User: How can a nanobody grip a protein surface where greasy side chains lie beside charges that prefer water? The target is a semialdehyde dehydrogenase NAD-binding domain-containing protein from Pseudomonadota.

Target sequence: MKTVLILGATGQVGQALLQLALQHPEISRVVAPTRRPLPPHANLDNPLVAYEALPEDATWWKADLALCGLGTTLRQAKSQAGFFRVDHDYVLAAAGLAQRAGTPAFDLVSSLGADASSRLFYLRTKGETEQALTTLGFA

Starting nanobody: QLQLVESGGGLVQAGGSMRLSCAASGSLDVSWSGWHRQAPGKQRELVAAILATRTSYDDSVKGRFTISRDNTKNTVYLQMNSLKVEDTAVYYCARRDLLRGGYVYWGQGTQVTVSS

The predicted pose of the binder on its target:
């Protein structure tokens, strides 16, 4: 049985990921940190968070897989310099906390027609992780 | 190990219609399904995608192509209407497993040829 961390659960892609994860027979727990509450579900843990005060010591940063729906911004792709900073900063902070907590992989699911363009970052794979983080502006 | 089998391709006159099918040969938990195409000398491009209940289309096919899914048959369809010669390509089914991250299963491809 798996625990899945979902970031961006209120966006269009994130809501789809949440729906699929909550119905998945191999997933027993879904952690979805959001600014405002999600509808309750027996398998859902919905900690309320703010970007400025992400709980660095929370145990739920450790999951079997992190799924992120914030890669839905075609505006980011259309404007290389126009990445929405708030979403970008949240993704960077969350990925770092998940990595520190031992989450092995972080899957950024794009809304650009999902052309296999979800970008799986193996957080423990040195070269690939460093290259992917640099591409997204991760430090 | 998991196989995707496309069917439904072939020759069709411009203005005609065709439906492509993509069936999984075994149980697959899929978060995303899509159709790509590759015309001779061109890069493979995404044509249509479905994630849960949400669909997305390339601008060149919007309003003419429809992606759909039959969960009871583990099958994804691409209905192609008002076909143009420019739609001639090999069409590939792609499906992505939720728990395996960015891994994408690909079909073998099916040729669609639109004659004027």
């Amino acid at each position: 049985m798996k625990t899945v961390l979902i970031l961006g659960a209120t966006g269009q892609v994130g809501q789809a990921l949440l729906q699929l994860a909550l119905q998945h027979p191999e997933i027993s727990r879904v952690v979805a940190p959001t600014r405002r509450p999600l509808p309750p579900h027996a398998n859902l843990d919905n900690p309320l968070v703010a970007y400025e005060a992400l709980p660095e010591d929370a145990t739920w940063w450790k999951a079997d897989l992190a799924l992120c729906g914030l890669g839905t911004t075609l505006r980011q792709a259309k404007s290389q310099a126009g990445f929405f900073r708030v979403d970008h900063d949240y993704v960077l902070a969350a990925a770092g906390l998940a990595q520190r907590a031992g989450t092995p992989a972080f899957d950024l699911v794009s809304s650009l027609g999902a052309d296999a363009s979800s970008r799986l970052f193996y957080l423990r794979t040195k070269g690939e992780t460093e290259q992917a983080l640099t591409t997204l502006g991760f430090a | 190990q998991l196989q995707l089998v496309e069917s439904g391709g072939g020759l069709v006159q411009a203005g005609g219609s065709m439906r492509l099918s993509c069936a999984a040969s075994g149980s697959l938990d899929v978060s995303w399904s899509g159709w790509h195409r590759q015309a001779p000398g061109k890069q493979r491009e995404l044509v249509a995608a479905i994630l849960a209940t949400r669909t997305s289309y390339d601008d060149s096919v919007k309003g003419r192509f429809t992606i759909s899914r039959d969960n009871t048959k583990n099958t994804v369809y691409l209905q192609m209407n008002s076909l143009k010669v420019e739609d001639t390509a090999v069409y590939y089914c792609a499906r992505r497993d939720l728990l395996r991250g960015g891994y994408v299963y690909w079909g073998q491809g099916t040729q669609v040829t639109v004659s004027s």

Reply: It has to bury nonpolar surface without stranding polar groups. Every structure here is computed, and every binding verdict is a prediction from a modelled interface, not a measurement. Numbering runs sequentially along each chain, without an antibody scheme. Mutations are always in the binder, and each candidate is compared with the baseline, the best design so far.

User: Does A52L/R96Y bind better or worse than the start?

Reply: Worse; predicted binding drops. CDR2 gains a larger aliphatic side chain and CDR3 trades a charge for a ring, but neither design has a reliable pose to explain the result.

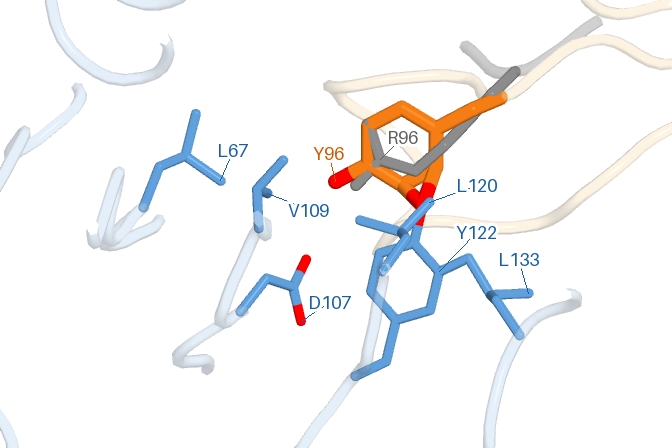
R96Y with the old binder laid onto the new pose, showing the old side chain in gray, the new in orange, and target residues including Asp107 and Tyr122 in blue. These views use one predicted model apiece and draw its polar contacts as dashes; only those that persist from model to model count as bonds in the text.

User: Does W32P weaken or strengthen binding?

Reply: Neither; predicted binding is steady. Proline replaces a bulky CDR1 ring, and the binder's placement stays uncertain.

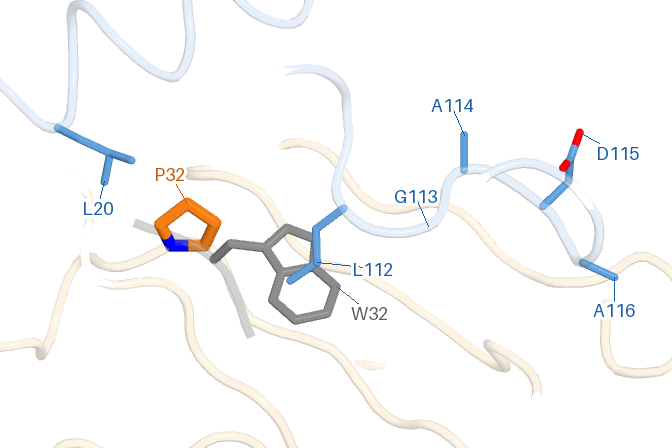
W32P with target Leu20, Leu112 and Ala114.

User: How would R54G/R96S/G101N change the interaction?

Reply: It would be expected to weaken it. CDR2 and CDR3 each lose an arginine, and CDR3 also loses a flexible glycine, but there are no dependable contacts to interpret.

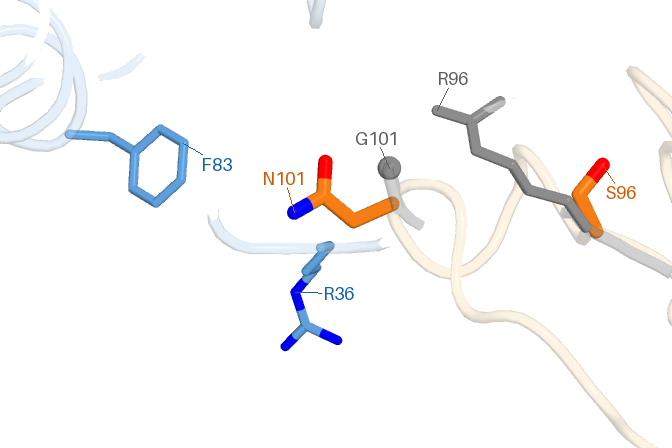
R96S/G101N with target Arg36 and Phe83, the old binder laid onto the new pose.

User: Does R96N/L98F make the binder stick better?

Reply: No, it makes predicted binding worse. Both mutations lie in CDR3, and without a settled pose the cause is unclear.

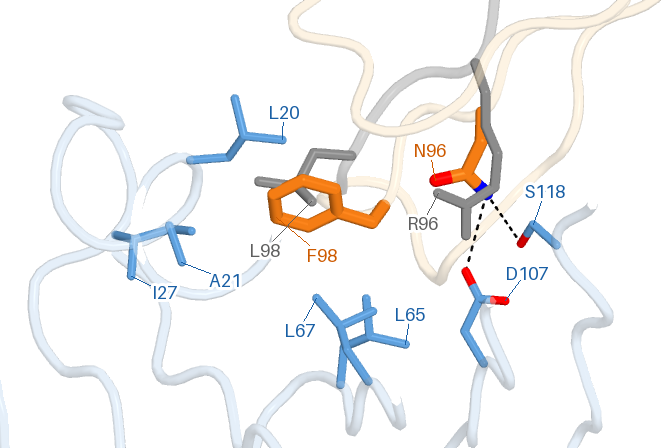
R96N/L98F with target Leu20, Leu67 and Asp107.

User: What happens if we go with S31F/R96F?

Reply: Modelled binding gets weaker. Phenylalanines in CDR1 and CDR3 leave the docking unresolved. Every losing candidate so far replaces binder Arg96, though never alone. The start remains the baseline.

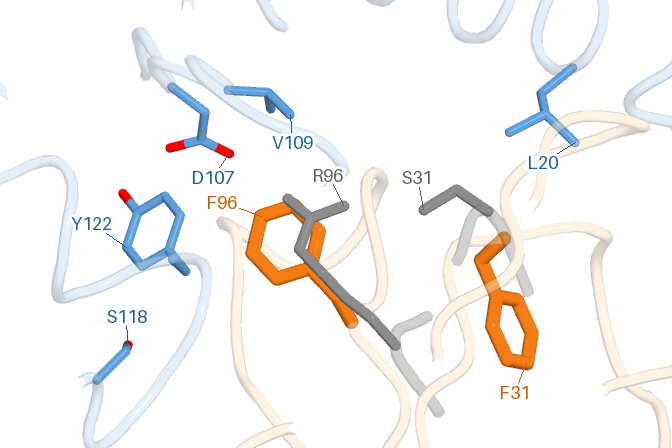
S31F/R96F with target Leu20, Val109 and Tyr122.

User: Is D29P/R54V a better binder than the baseline?

Reply: Yes, it is predicted to be far better, and it becomes the baseline. A well-defined pose appears, with CDR1 Pro29 against target His24 and CDR2 Val54 against target Gln12. Compact, uncharged side chains may be easier to bury here, and proline may stiffen its loop, but the two contributions cannot be separated.

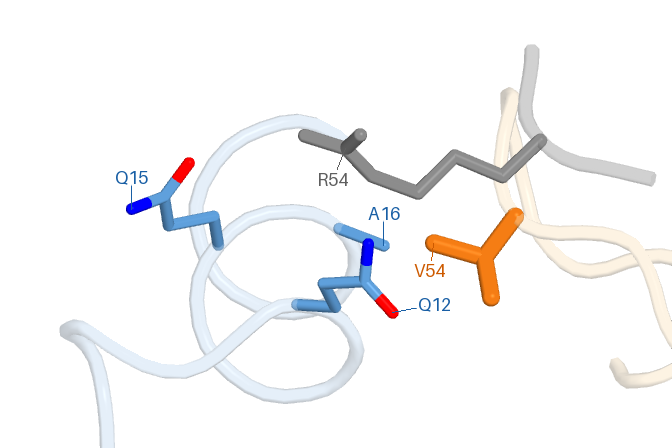
R54V with target Gln12, Gln15 and Ala16.

User: I'm deciding whether to order L99S. Does it bind better or worse?

Reply: Far worse, by prediction. CDR3 Leu99 rests on target His24 and Ile27, whereas with serine the binder has no reliable placement. This lone change suggests that the leucine is a nonpolar anchor that a small hydroxyl side chain cannot replace.

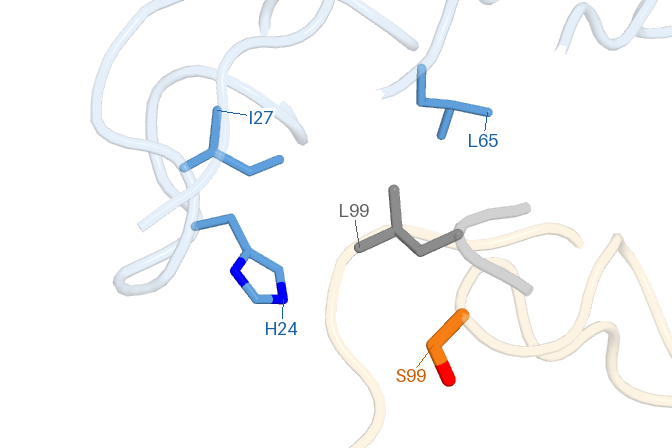
L99S laid onto the earlier pose, with target His24, Ile27 and Leu65.

User: Does P29K/V30I/R96A weaken or strengthen binding?

Reply: It sharply weakens predicted binding. In the baseline, binder Pro29 meets target His24, binder Val30 meets target Leu20 and His24, and binder Arg96 forms a salt bridge with target Asp107. The candidate's pose is uncertain, and disturbing any of these could be responsible.

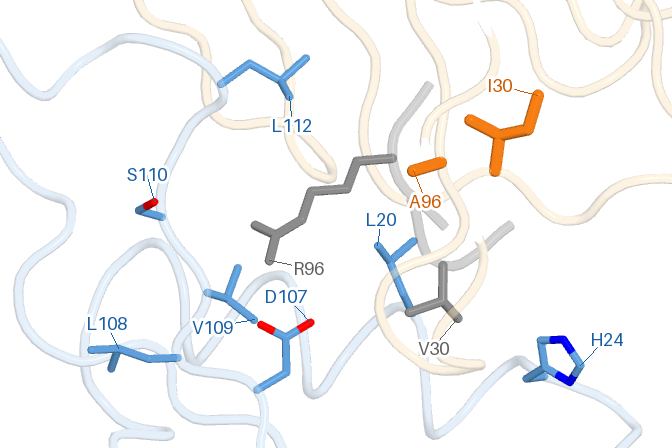
V30I/R96A laid onto the earlier pose, with target Leu20, His24 and Asp107.

User: How would V30L change the interaction?

Reply: It would strengthen it, according to the prediction, and it carries forward. In CDR1, Leu30 keeps valine's contact with target Leu20 but gives up His24, while binder Leu99 gains target Lys2 and Glu26. The longer side chain may help indirectly, by letting CDR3 settle more closely.

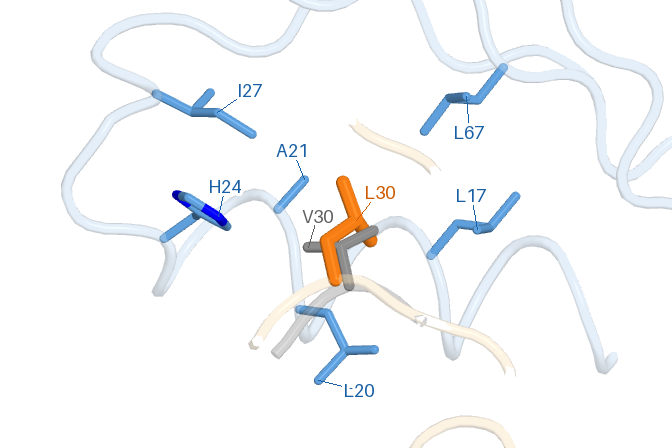
V30L with target Leu17, Leu20 and His24.

User: Does S31W/G102Y make the binder stick better?

Reply: No, it makes computed binding far worse. CDR1 Ser31 only grazes target Leu20, while tryptophan covers Leu17 and Leu20. CDR3 Gly102 has no lasting contact, while tyrosine meets target Asp107 and hydrogen-bonds to the Phe106 backbone. Binder Pro29 also gains target Pro25. These additions do not explain the loss, but the pose shifts, so the bulky rings may displace a better fit.

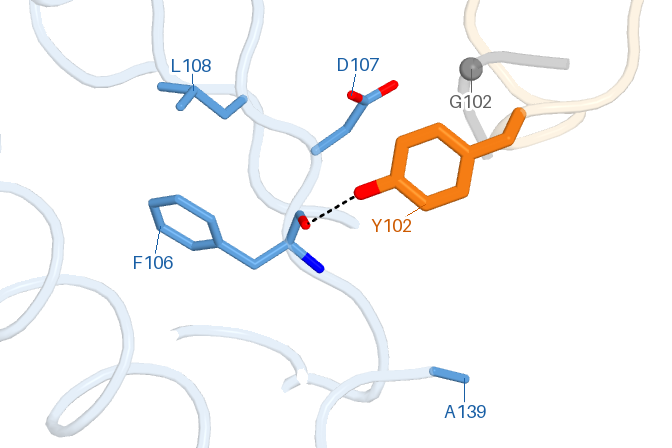
G102Y with target Phe106, Asp107 and Leu108.

User: What happens with P29N/L98R/L99D?

Reply: Predicted binding gets much weaker, and the pose becomes unreliable. Binder Pro29 and Leu99 normally share target His24, while binder Leu98 skims a mostly nonpolar patch including target Leu17, Leu65 and Leu67. Burying charges in place of those leucines is plausibly costly, though losing the proline may matter too.

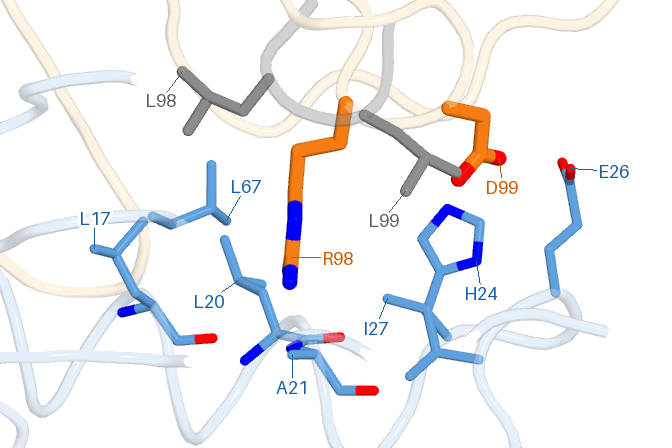
L98R/L99D laid onto the earlier pose, with target His24, Glu26 and Leu67.

User: Is W32I/A49G/A94V a better binder than the baseline?

Reply: Yes, it is the better binder in the predictions, and all three mutations are kept. CDR1 Trp32 lies on target Val109 and Ser111, whereas isoleucine meets Leu112. CDR2 position 49 still only brushes target Leu112, and CDR3 Val94 newly grazes target Ala114. Framework His36 and Trp106 now also reach Ala114, with His36 hydrogen-bonding to its backbone. Less bulk may let the framework approach, but no single mutation can take the credit.

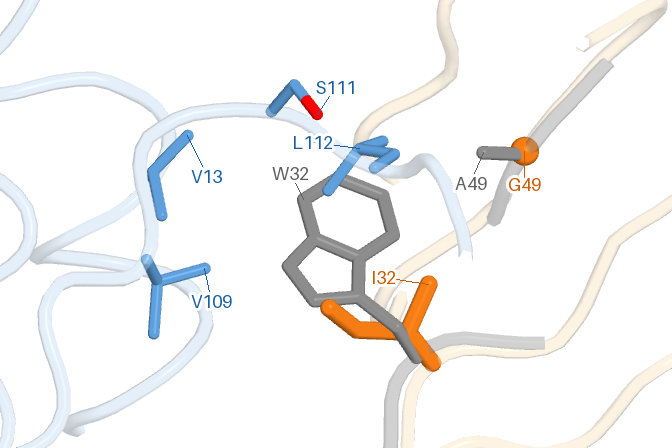
W32I/A49G with target Val109, Ser111 and Leu112.

User: Does L51M/R96I/L99E bind better or worse?

Reply: Worse; modelled binding drops. CDR2 Met51 keeps leucine's target partners, Ala16, Leu17, Leu20 and Leu112. Binder Arg96, by now only skimming target Ser111 and Gly113, becomes an isoleucine against Ala116. Binder Glu99 forms a salt bridge with target Lys2 and a hydrogen bond to His24, but loses Glu26 and Ile27. The pose shifts and the framework lets go of target Ala114, which may outweigh the new polar bonds.

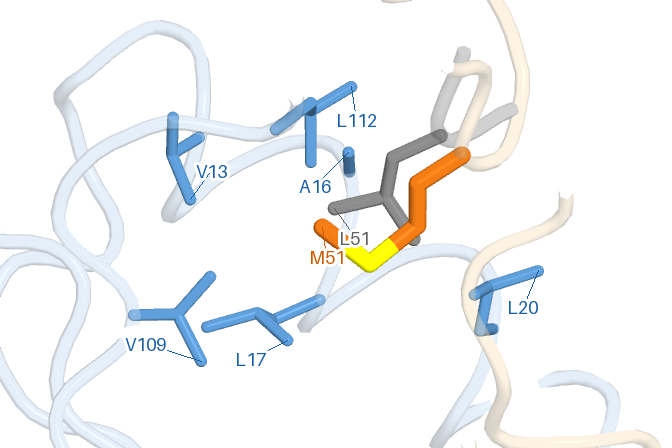
L51M with target Ala16, Leu17, Leu20 and Leu112.

User: Does S56D weaken or strengthen binding?

Reply: Neither; expected binding holds steady, and the baseline keeps serine. This CDR2 position touches target Leu112 either way, and aspartate adds Leu74. A carboxylate probably gains little from meeting a leucine.

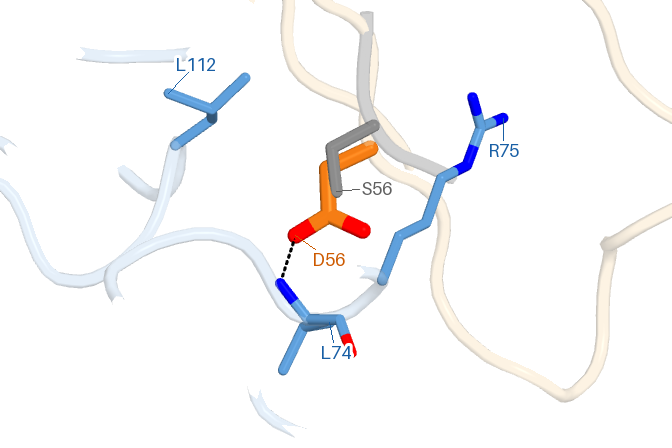
S56D with target Leu74, Arg75 and Leu112.

User: How would L30I/I50M/L98V change the interaction?

Reply: It would be expected to weaken it greatly. Binder Ile30 adds target Ala21 and His24 to Leu20, CDR2 position 50 still grazes target Leu112, and binder Val98 trades several light contacts for a firmer one with target Leu67. Meanwhile, binder Leu99 loses target His24, Glu26 and Ile27. Branching near the backbone at binder position 30 or 98 may dislodge that anchor, though neither change is isolated.

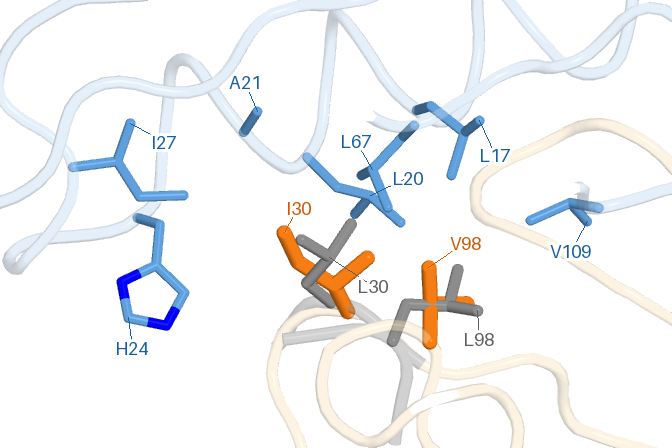
L30I/L98V with target Leu20, His24 and Leu67.

User: Does L30F/A52K/Y103D make the binder stick better?

Reply: No, predicted binding stays roughly level, so the baseline stands. Binder Phe30 spreads beyond target Leu20 to neighbors including Leu17, Ile27 and Leu67. CDR2 Lys52 adds target Gln19 to Ala16 and Leu20, CDR3 position 103 remains without a lasting contact, and binder Ile32 gains target Val109. Losses may cancel these gains: binder Pro29 and Leu99 leave target His24, and binder His36 loses its hydrogen bond.

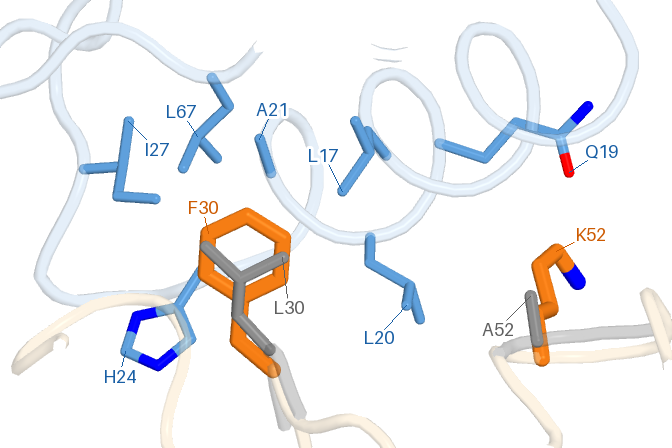
L30F/A52K with target Gln19, Leu20 and Ile27.

User: Which design ranks highest overall?

Reply: The one carrying D29P/V30L/W32I/A49G/R54V/A94V, which has a confidently modelled interface and is predicted to bind far better than the start.

Its sequence: QLQLVESGGGLVQAGGSMRLSCAASGSLPLSISGWHRQAPGKQRELVAGILATVTSYDDSVKGRFTISRDNTKNTVYLQMNSLKVEDTAVYYCVRRDLLRGGYVYWGQGTQVTVSS

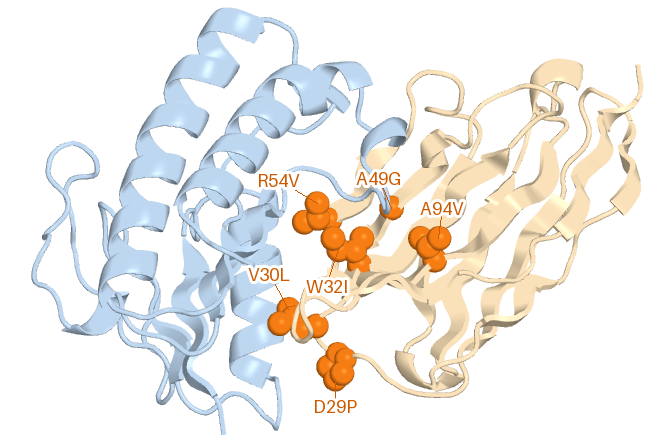
The whole final complex, with the target pale blue, the binder pale orange and side chains that differ from the start as orange spheres.

User: What does this target want from a binder?

Reply: The predictions favor moderately sized nonpolar side chains across two patches. Along the target's helix and the loop after it, binder Val54 meets Gln12, binder Leu51 and Ala52 cover Ala16 and Leu20, and binder Pro29 meets His24. The clearest single-mutation evidence supports leucine over valine at binder position 30, and leucine over serine at 99, against target His24 and Ile27. Next door, binder Arg100 forms a salt bridge with target Glu26.

The second patch is the target loop from Leu112 to Ala114. Binder Ile32, Leu46, Leu51 and Ser56 surround its leucine, with aspartate tolerated at 56. Binder Val104 and Trp106 lie against its alanine, and binder His36 supplies a hydrogen bond to the backbone there.

The predictions disfavor a small polar residue at binder position 99. They also disfavor combinations that put charges at 98 or 99, large rings at 31 and 102, or isoleucine at 30, and those that replace Arg96, although the individual causes there remain uncertain. Extra contacts tend not to pay when they shift the pose or loosen either patch.